# Changing a nanobody at its interface with a Roadblock/LAMTOR2 protein

The target was a Roadblock/LAMTOR2 domain-containing protein from a Deltaproteobacteria bacterium.

Target sequence: MSKLPDRRRRRSHDVFEAIGFQLQACTEDAGLDAMVVADEDGLCLAAAGPADRCGEIAAHLPILGRQPGGFRGVLLADDGGIPADVQRFLIDGSELYVCAIGGDEDLRARQIARSIRGCARILASV

Starting nanobody, numbered sequentially along the chain: QVQLVESGGGLVQAGGSLRLSCAASGSLSGFDFYGWYRQAPGKQRELVAAITRSGILIYADSVKGRFTLSRDNAKNTVYLQMNSLKPEDTAVYYCNVLINGFYWGQGTQVTVSS

The predicted pose of the binder on its target:
Amino acid sequence: MSKLPDRRRRRSHDVFEAIGFQLQACTEDAGLDAMVVADEDGLCLAAAGPADRCGEIAAHLPILGRQPGGFRGVLLADDGGIPADVQRFLIDGSELYVCAIGGDEDLRARQIARSIRGCARILASV
Amino acid sequence: QVQLVESGGGLVQAGGSLRLSCAASGSLSGFDFYGWYRQAPGKQRELVAAITRSGILIYADSVKGRFTLSRDNAKNTVYLQMNSLKPEDTAVYYCNVLINGFYWGQGTQVTVSS
Repeated sequence: MSKLPDRRRRRSHDVFEAIGFQLQACTEDAGLDAMVVADEDGLCLAAAGPADRCGEIAAHLPILGRQPGGFRGVLLADDGGIPADVQRFLIDGSELYVCAIGGDEDLRARQIARSIRGCARILASV
Repeated sequence: QVQLVESGGGLVQAGGSLRLSCAASGSLSGFDFYGWYRQAPGKQRELVAAITRSGILIYADSVKGRFTLSRDNAKNTVYLQMNSLKPEDTAVYYCNVLINGFYWGQGTQVTVSS
């Protein structure tokens, strides 16, 4: 009972669900297209935006986020480029990556900083 | 196993253009990431432009609108068209592919004089 997989799975699920709600708030408040948090293997841990697109974006965040000072650039898909910022951050020695897509540069930077603080708060409460 | 060979570097005046080529030997089936990095003296290597497996093109802000990545699948080759070159673009440019591991070319020097 003290080491049950269900309790650990449920607690982990609740944490990433809470991070997802934070990302949703950040995205909506700034009019961004999406925000994604991924681990160092590119697994999407939480996202706000279309699920298929966010999972694809997450896979590339460790490469982008390891650039000096993070990544700032454009992702080209259908009818033009969408601006994207990617930053690496550490929680308890683990590398995580956050991406903000759309909006303007100042809005993306502010929501990235806000979401990093939110991740830190949520992960500290467990 | 993949081997990458860059070409097309050189000396050019500011405002000029160069086209870099990266020819791959071996299979690129299942690549995740294929593109160009650069490293200026005394600086860390940085991503310039790349294409993902799904066909998304990625450009760093420092080069967007000036550099264009393209592929010739028949020749297994990726090109970097560099226009409106600036002295800040001076660096060794490396081709890179991520396909079950990172593979790097030898690098080609680009020097932009003012």

All structures and binding outcomes described here were computed rather than measured.

## Asp32 to Asn, Phe33 to Asn and Tyr59 to Arg

In the binder's CDR1, Asp32 grazed target His60 and Phe33 rested on target Ile63, both on a helix. In CDR2, Tyr59 made a backbone hydrogen bond with Val74 and touched Leu76, both on a target strand. The binder bearing Asn32, Asn33 and Arg59 was predicted to stick far less well than the starting design, which remained the baseline.

No reliable binding pose emerged. Placing polar or charged groups against nonpolar residues may have been costly, but no single change could be blamed.

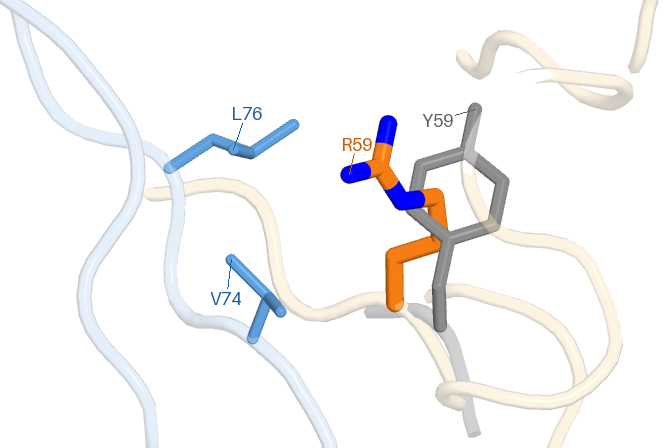
Tyr59 to Arg is shown with target Val74 and Leu76, with the old side chain gray, the new one orange and target residues blue, as in all close-ups. In every panel, a dashed line is a polar contact in that particular model; some don't hold up in repeat predictions, and the text doesn't count them.

## Phe33 to Trp

This variant enlarged the binder's aromatic ring that lay against target Ile63. With Trp33, the modelled association improved greatly, and the variant became the baseline.

Tryptophan kept the same partner. Its broader ring system probably covered the nonpolar isoleucine more fully.

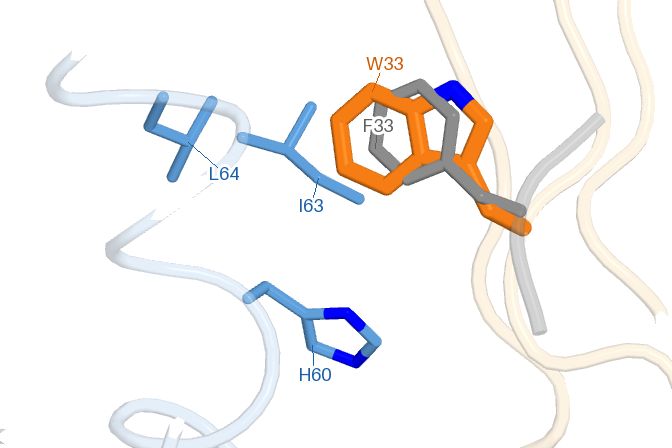
Phe33 to Trp is shown with target His60, Ile63 and Leu64.

## Ile56 to Leu, Tyr59 to Val and Phe102 to Met

In this baseline, Ile56 of CDR2 leaned on target Glu56, Tyr59 lay against target Val74 and Leu76, and Phe102 of CDR3 touched target Ile63. With all three changed, the predicted binding ranked below that of the baseline, and the variant was dropped.

Leu56 only brushed target Glu56, Leu75 and Leu76, while Met102 found no lasting partner. Val59 kept the backbone bond and the Leu76 contact but no longer packed against Val74. The binder's framework Leu47 also lost its packing against target Gln67. The interface seemed to have loosened in several places, leaving the cause unresolved.

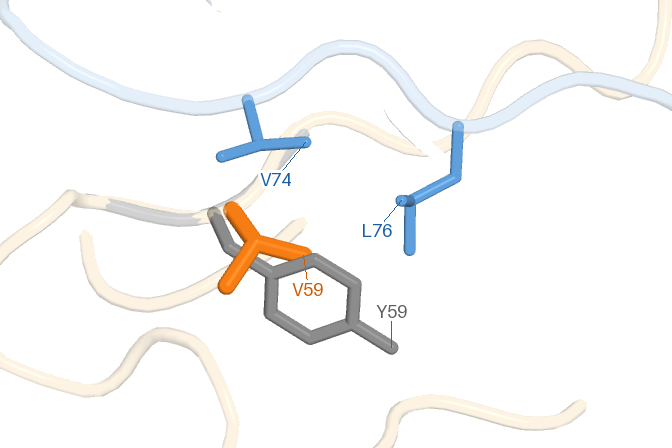
Tyr59 to Val is shown with target Val74 and Leu76.

## Leu57 to His

Leu57 in CDR2 held target Leu76 through both a backbone hydrogen bond and nonpolar packing. Histidine here produced a large regression in predicted binding, so leucine stayed.

The backbone bond survived, but the packing disappeared. This suggested that the bond alone was insufficient, and that the more polar histidine ring was a poor substitute for one leucine nestling against another.

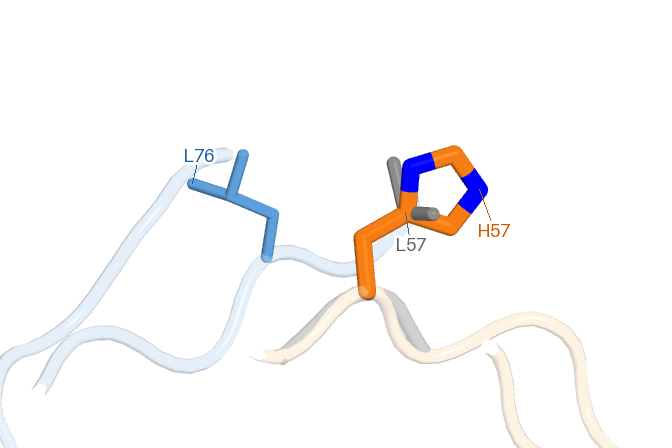
Leu57 to His is shown with target Leu76.

## Ile58 to Thr

The binder's Ile58, also in CDR2, sat among Leu64 of the target helix and Phe71 and Leu75 of the target strand. With threonine, predicted affinity worsened sharply, and the change was discarded.

The variant could not be placed on the target with confidence. Threonine branches like isoleucine but is smaller and carries a hydroxyl, so it probably underfilled this oily site while burying a polar group.

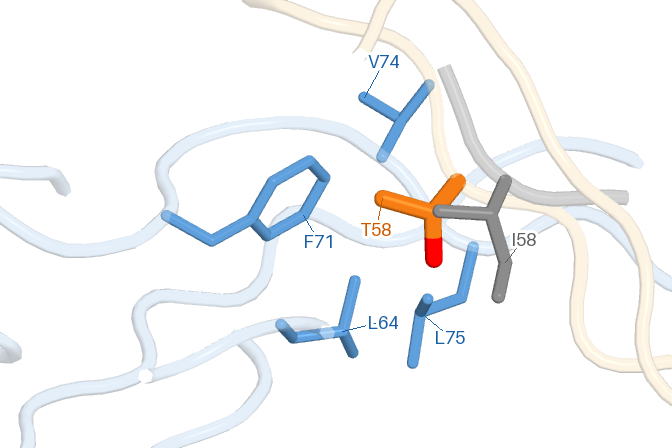
Ile58 to Thr is shown with target Leu64, Phe71, Val74 and Leu75, with the variant laid onto the earlier design's pose.

## Tyr59 to Trp

This variant changed only the binder's Tyr59, which hydrogen bonded to the backbone of target Val74 and lay across Val74 and Leu76. The binder bearing Trp59 was expected to stick far more weakly than the baseline and was set aside.

No dependable pose was found. The larger ring may have disturbed the close approach of the two backbones, so the enlargement that suited position 33 did not transfer here.

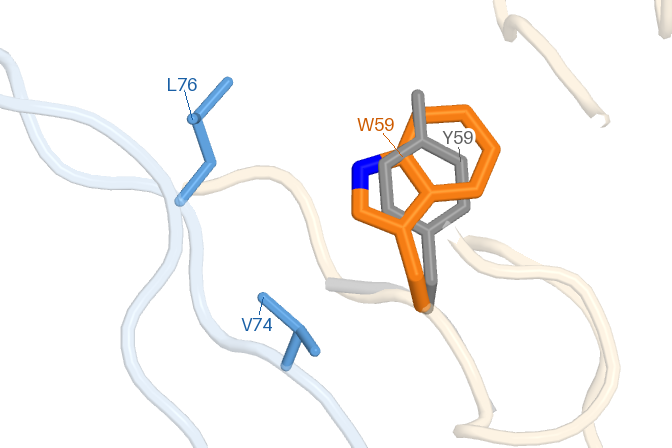
Tyr59 to Trp is shown with target Val74 and Leu76.

## Trp33 to Tyr, Thr52 to Ile and Tyr59 to Gly

The binder's Trp33 and its CDR2 residue Thr52 touched the target helix at Ile63 and His60, respectively, while Tyr59 lay along the target strand. With these three changes, the computed association deteriorated greatly, and the baseline stood.

The model gave no trustworthy pose. Glycine removes the side chain and makes the backbone more flexible, which could have weakened strand pairing, although either change facing the helix might also have contributed.

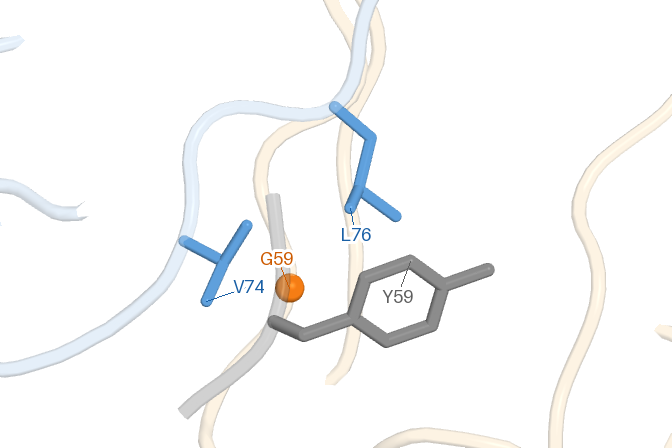
Tyr59 to Gly is shown with target Val74 and Leu76.

## Trp33 to Val, Leu57 to Ile and Ile58 to Trp

All three binder residues made nonpolar contacts: Trp33 with target Ile63, Leu57 with target Leu76, and Ile58 with target Leu64, Phe71 and Leu75. The variant ranked far below the baseline in predicted binding and was not kept.

Its position on the target was uncertain. Every replacement was hydrophobic, so shape was the likelier problem: valine offered less surface, isoleucine branched closer to the backbone, and tryptophan needed more room.

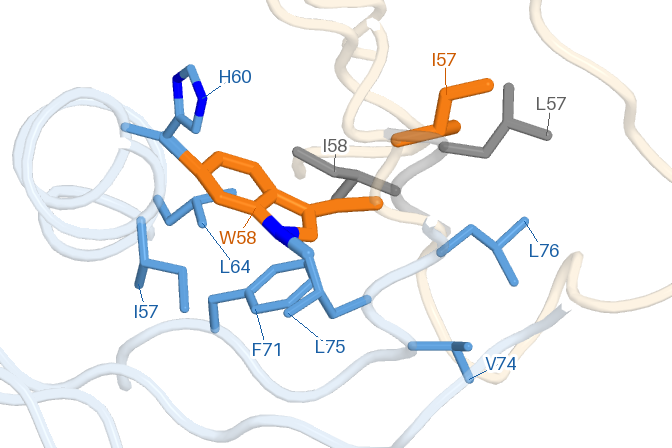
Ile58 to Trp and Leu57 to Ile are shown with target Ile57, His60, Leu64, Phe71, Val74, Leu75 and Leu76.

## Thr52 to Val

The binder's Thr52 rested against target His60, and valine exchanged its hydroxyl for a methyl group. Predicted binding showed essentially no change, and the baseline kept threonine.

Val52 still touched His60, suggesting that a small branched shape mattered more than the hydroxyl. Elsewhere, the binder's Tyr59 lost its contact with target Leu76 at no evident net cost.

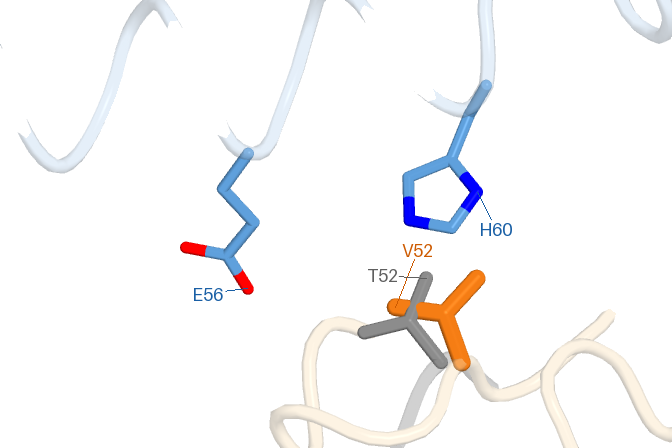
Thr52 to Val is shown with target Glu56 and His60.

## Ile56 to Leu

The binder's Ile56, which leaned on target Glu56, was now changed to leucine alone. Predicted affinity improved, and this variant became the baseline.

Leu56 lay against target Leu75 instead. Moving the branch farther from the backbone apparently let it settle on a nonpolar partner in place of an acidic one. The same change had appeared alongside Val59 and Met102, whose presence had probably masked its benefit.

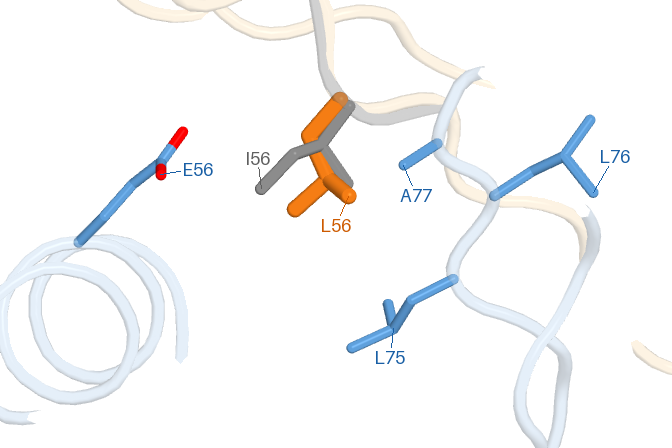
Ile56 to Leu is shown with target Glu56, Leu75, Leu76 and Ala77.

## Leu28 to Ile, Thr52 to Val and Phe102 to Asn

Leu28 in CDR1 had no persistent target contact, whereas the binder's Thr52 touched target His60 and its Phe102 touched target Ile63. The binder bearing all three changes was predicted to stick better than the baseline and replaced it.

Val52 kept the His60 contact, while neither Ile28 nor Asn102 engaged the target consistently. These contacts did not explain the gain, and Val52 alone had been neutral in an earlier baseline. The result did indicate that packing from position 102 was dispensable.

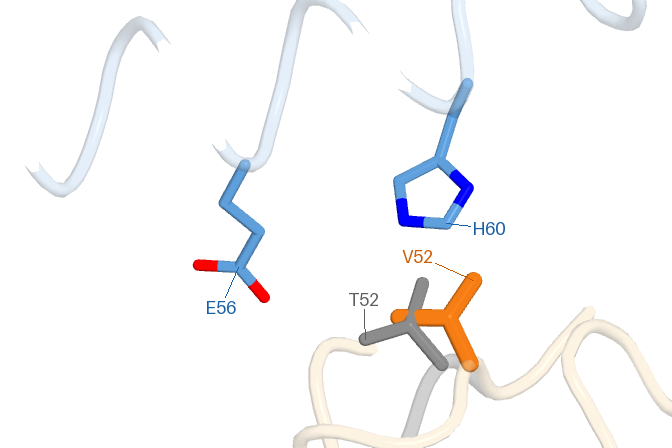
Thr52 to Val is shown with target Glu56 and His60.

## Asp32 to Glu, Leu56 to Phe and Tyr59 to Ser

The binder's Asp32 skimmed target His60, Leu56 rested on target Leu75, and Tyr59 now showed only its backbone bond to target Val74. With these changes, the modelled association weakened greatly, and none was retained.

No convincing pose remained. Phenylalanine may have been too bulky, or serine too small to support the paired strand, but their effects could not be separated from each other or from that of the longer acid.

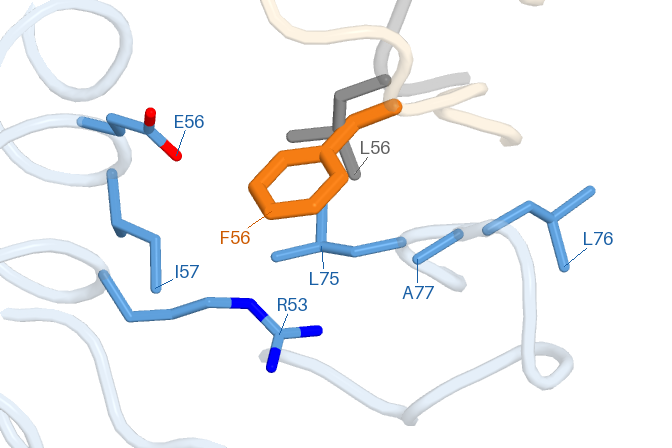
Leu56 to Phe is shown with target Arg53, Glu56, Ile57, Leu75, Leu76 and Ala77.

## Ser54 to Thr

Ser54 in CDR2 formed a hydrogen bond with Glu56 on the target helix. With threonine, the binder ranked alongside the baseline in predicted binding, and serine stayed.

Thr54 preserved the bond and added some packing against Glu56. The hydroxyl common to both residues was probably the useful feature, with the extra methyl contributing little.

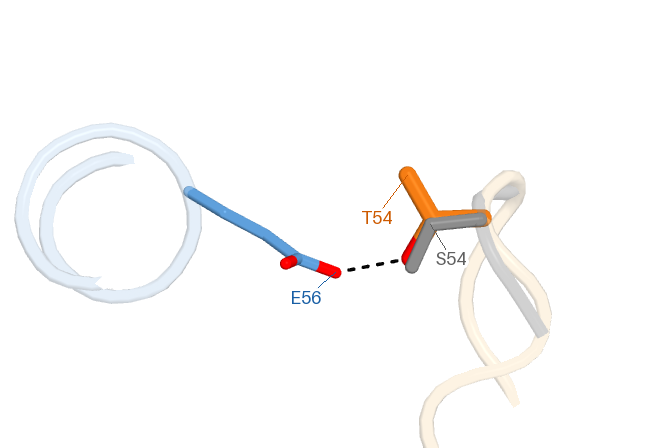
Ser54 to Thr is shown with target Glu56.

## Trp33 to Phe

This variant restored the binder's original residue where Trp33 lay against target Ile63. Predicted binding regressed from the baseline, so tryptophan was retained.

Phe33 still reached Ile63. The reversal supported the inference that the larger ring covered this part of the helix better, even after other positions had changed.

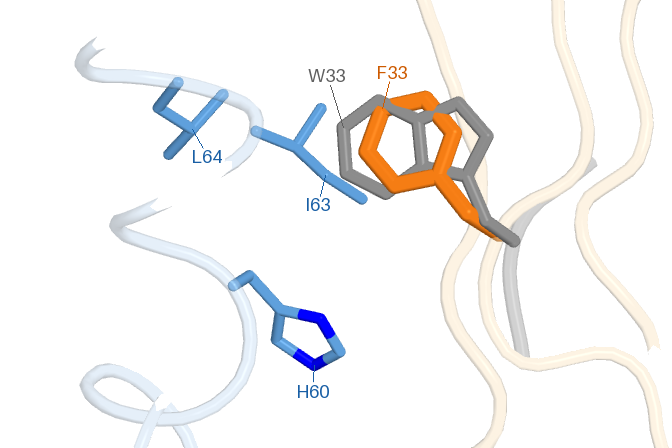
Trp33 to Phe is shown with target His60, Ile63 and Leu64.

## Trp33 to Tyr, Val52 to Tyr and Leu57 to Ile

The binder's Trp33, Val52 and Leu57 touched target Ile63, His60 and Leu76, respectively. With all three replaced, computed affinity fell steeply, and the baseline was unchanged.

The variant lacked a credible pose. Tyr52 may have crowded the helix, but Tyr33 and Ile57 had each appeared in another poorly rated combination, and none of the three was tested alone.

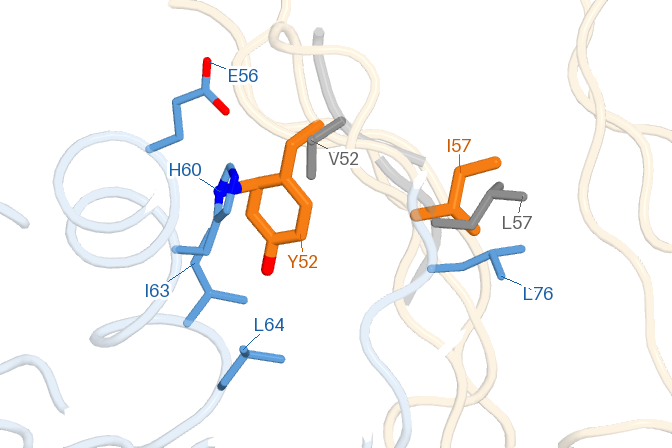
Leu57 to Ile and Val52 to Tyr are shown with target Glu56, His60, Ile63, Leu64 and Leu76.

## Leu56 to Asn

The binder's Leu56, resting on target Leu75, was exchanged for a polar residue of similar size. The binder bearing Asn56 was predicted to stick much less well than the baseline, so leucine remained.

No pose could be assigned confidently. An amide is costly to remove from water, and the target leucine probably offered it nothing in return.

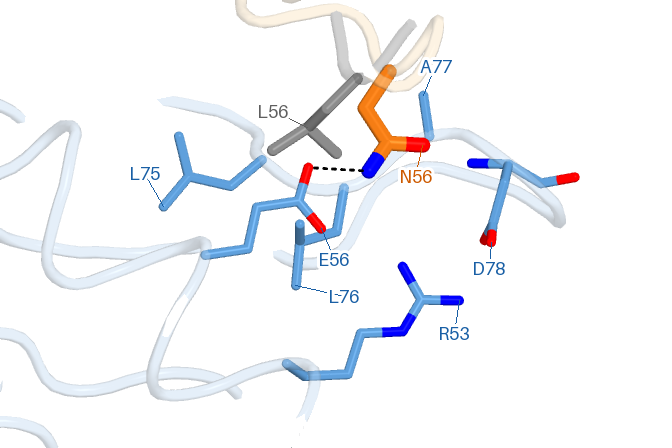
Leu56 to Asn is shown with target Arg53, Glu56, Leu75, Leu76, Ala77 and Asp78.

## The resulting design

The best design carried Leu28 to Ile, Phe33 to Trp, Thr52 to Val, Ile56 to Leu and Phe102 to Asn. It was predicted to bind far better than the starting nanobody, with a confidently modelled interface.

Its sequence was: QVQLVESGGGLVQAGGSLRLSCAASGSISGFDWYGWYRQAPGKQRELVAAIVRSGLLIYADSVKGRFTLSRDNAKNTVYLQMNSLKPEDTAVYYCNVLINGNYWGQGTQVTVSS

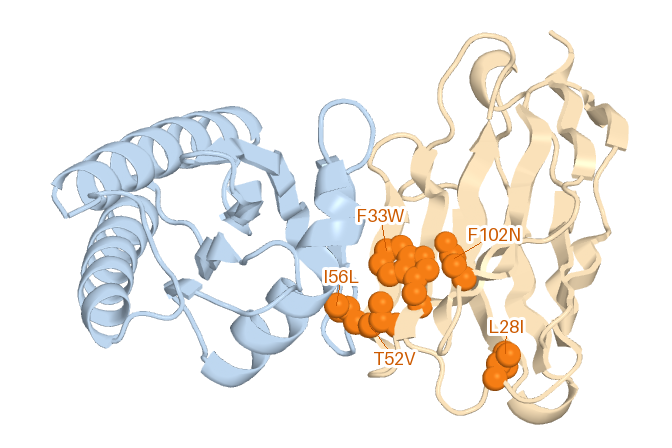
The whole final complex is shown with the target pale blue, the binder pale orange and the side chains that differ from the start as orange spheres.

## What the predictions favored for this target

The predictions favored a binder that paired with the target strand and covered the neighboring nonpolar surface. Binder Leu57, Tyr59 and Asp61 made backbone hydrogen bonds with target Leu76, Val74 and Arg72, respectively. The preferred side chains along this stretch were Leu56 against target Leu75, Leu57 against target Leu76, and Ile58 against target Phe71 and Leu75. Tyrosine was best left at 59, since every variant replacing it fared worse, although only tryptophan was tested alone.

Facing the target helix, the predictions favored tryptophan at binder position 33 over Ile63, a small branched valine or threonine at 52 against His60, and serine or threonine at 54 to hydrogen bond with Glu56. Position 102 needed no steady contact. Framework Gln44, Leu47 and Lys64 also touched the target, at Pro68, at Gln67 and Phe71, and at Val74, but like Asp61 they were never varied.

The clearest changes to avoid were polar replacements at binder positions 56 to 58, a smaller side chain at 33 and tryptophan at 59. Bulky aromatics at 52, 56 and 58 were also suspect, though they appeared only in combinations.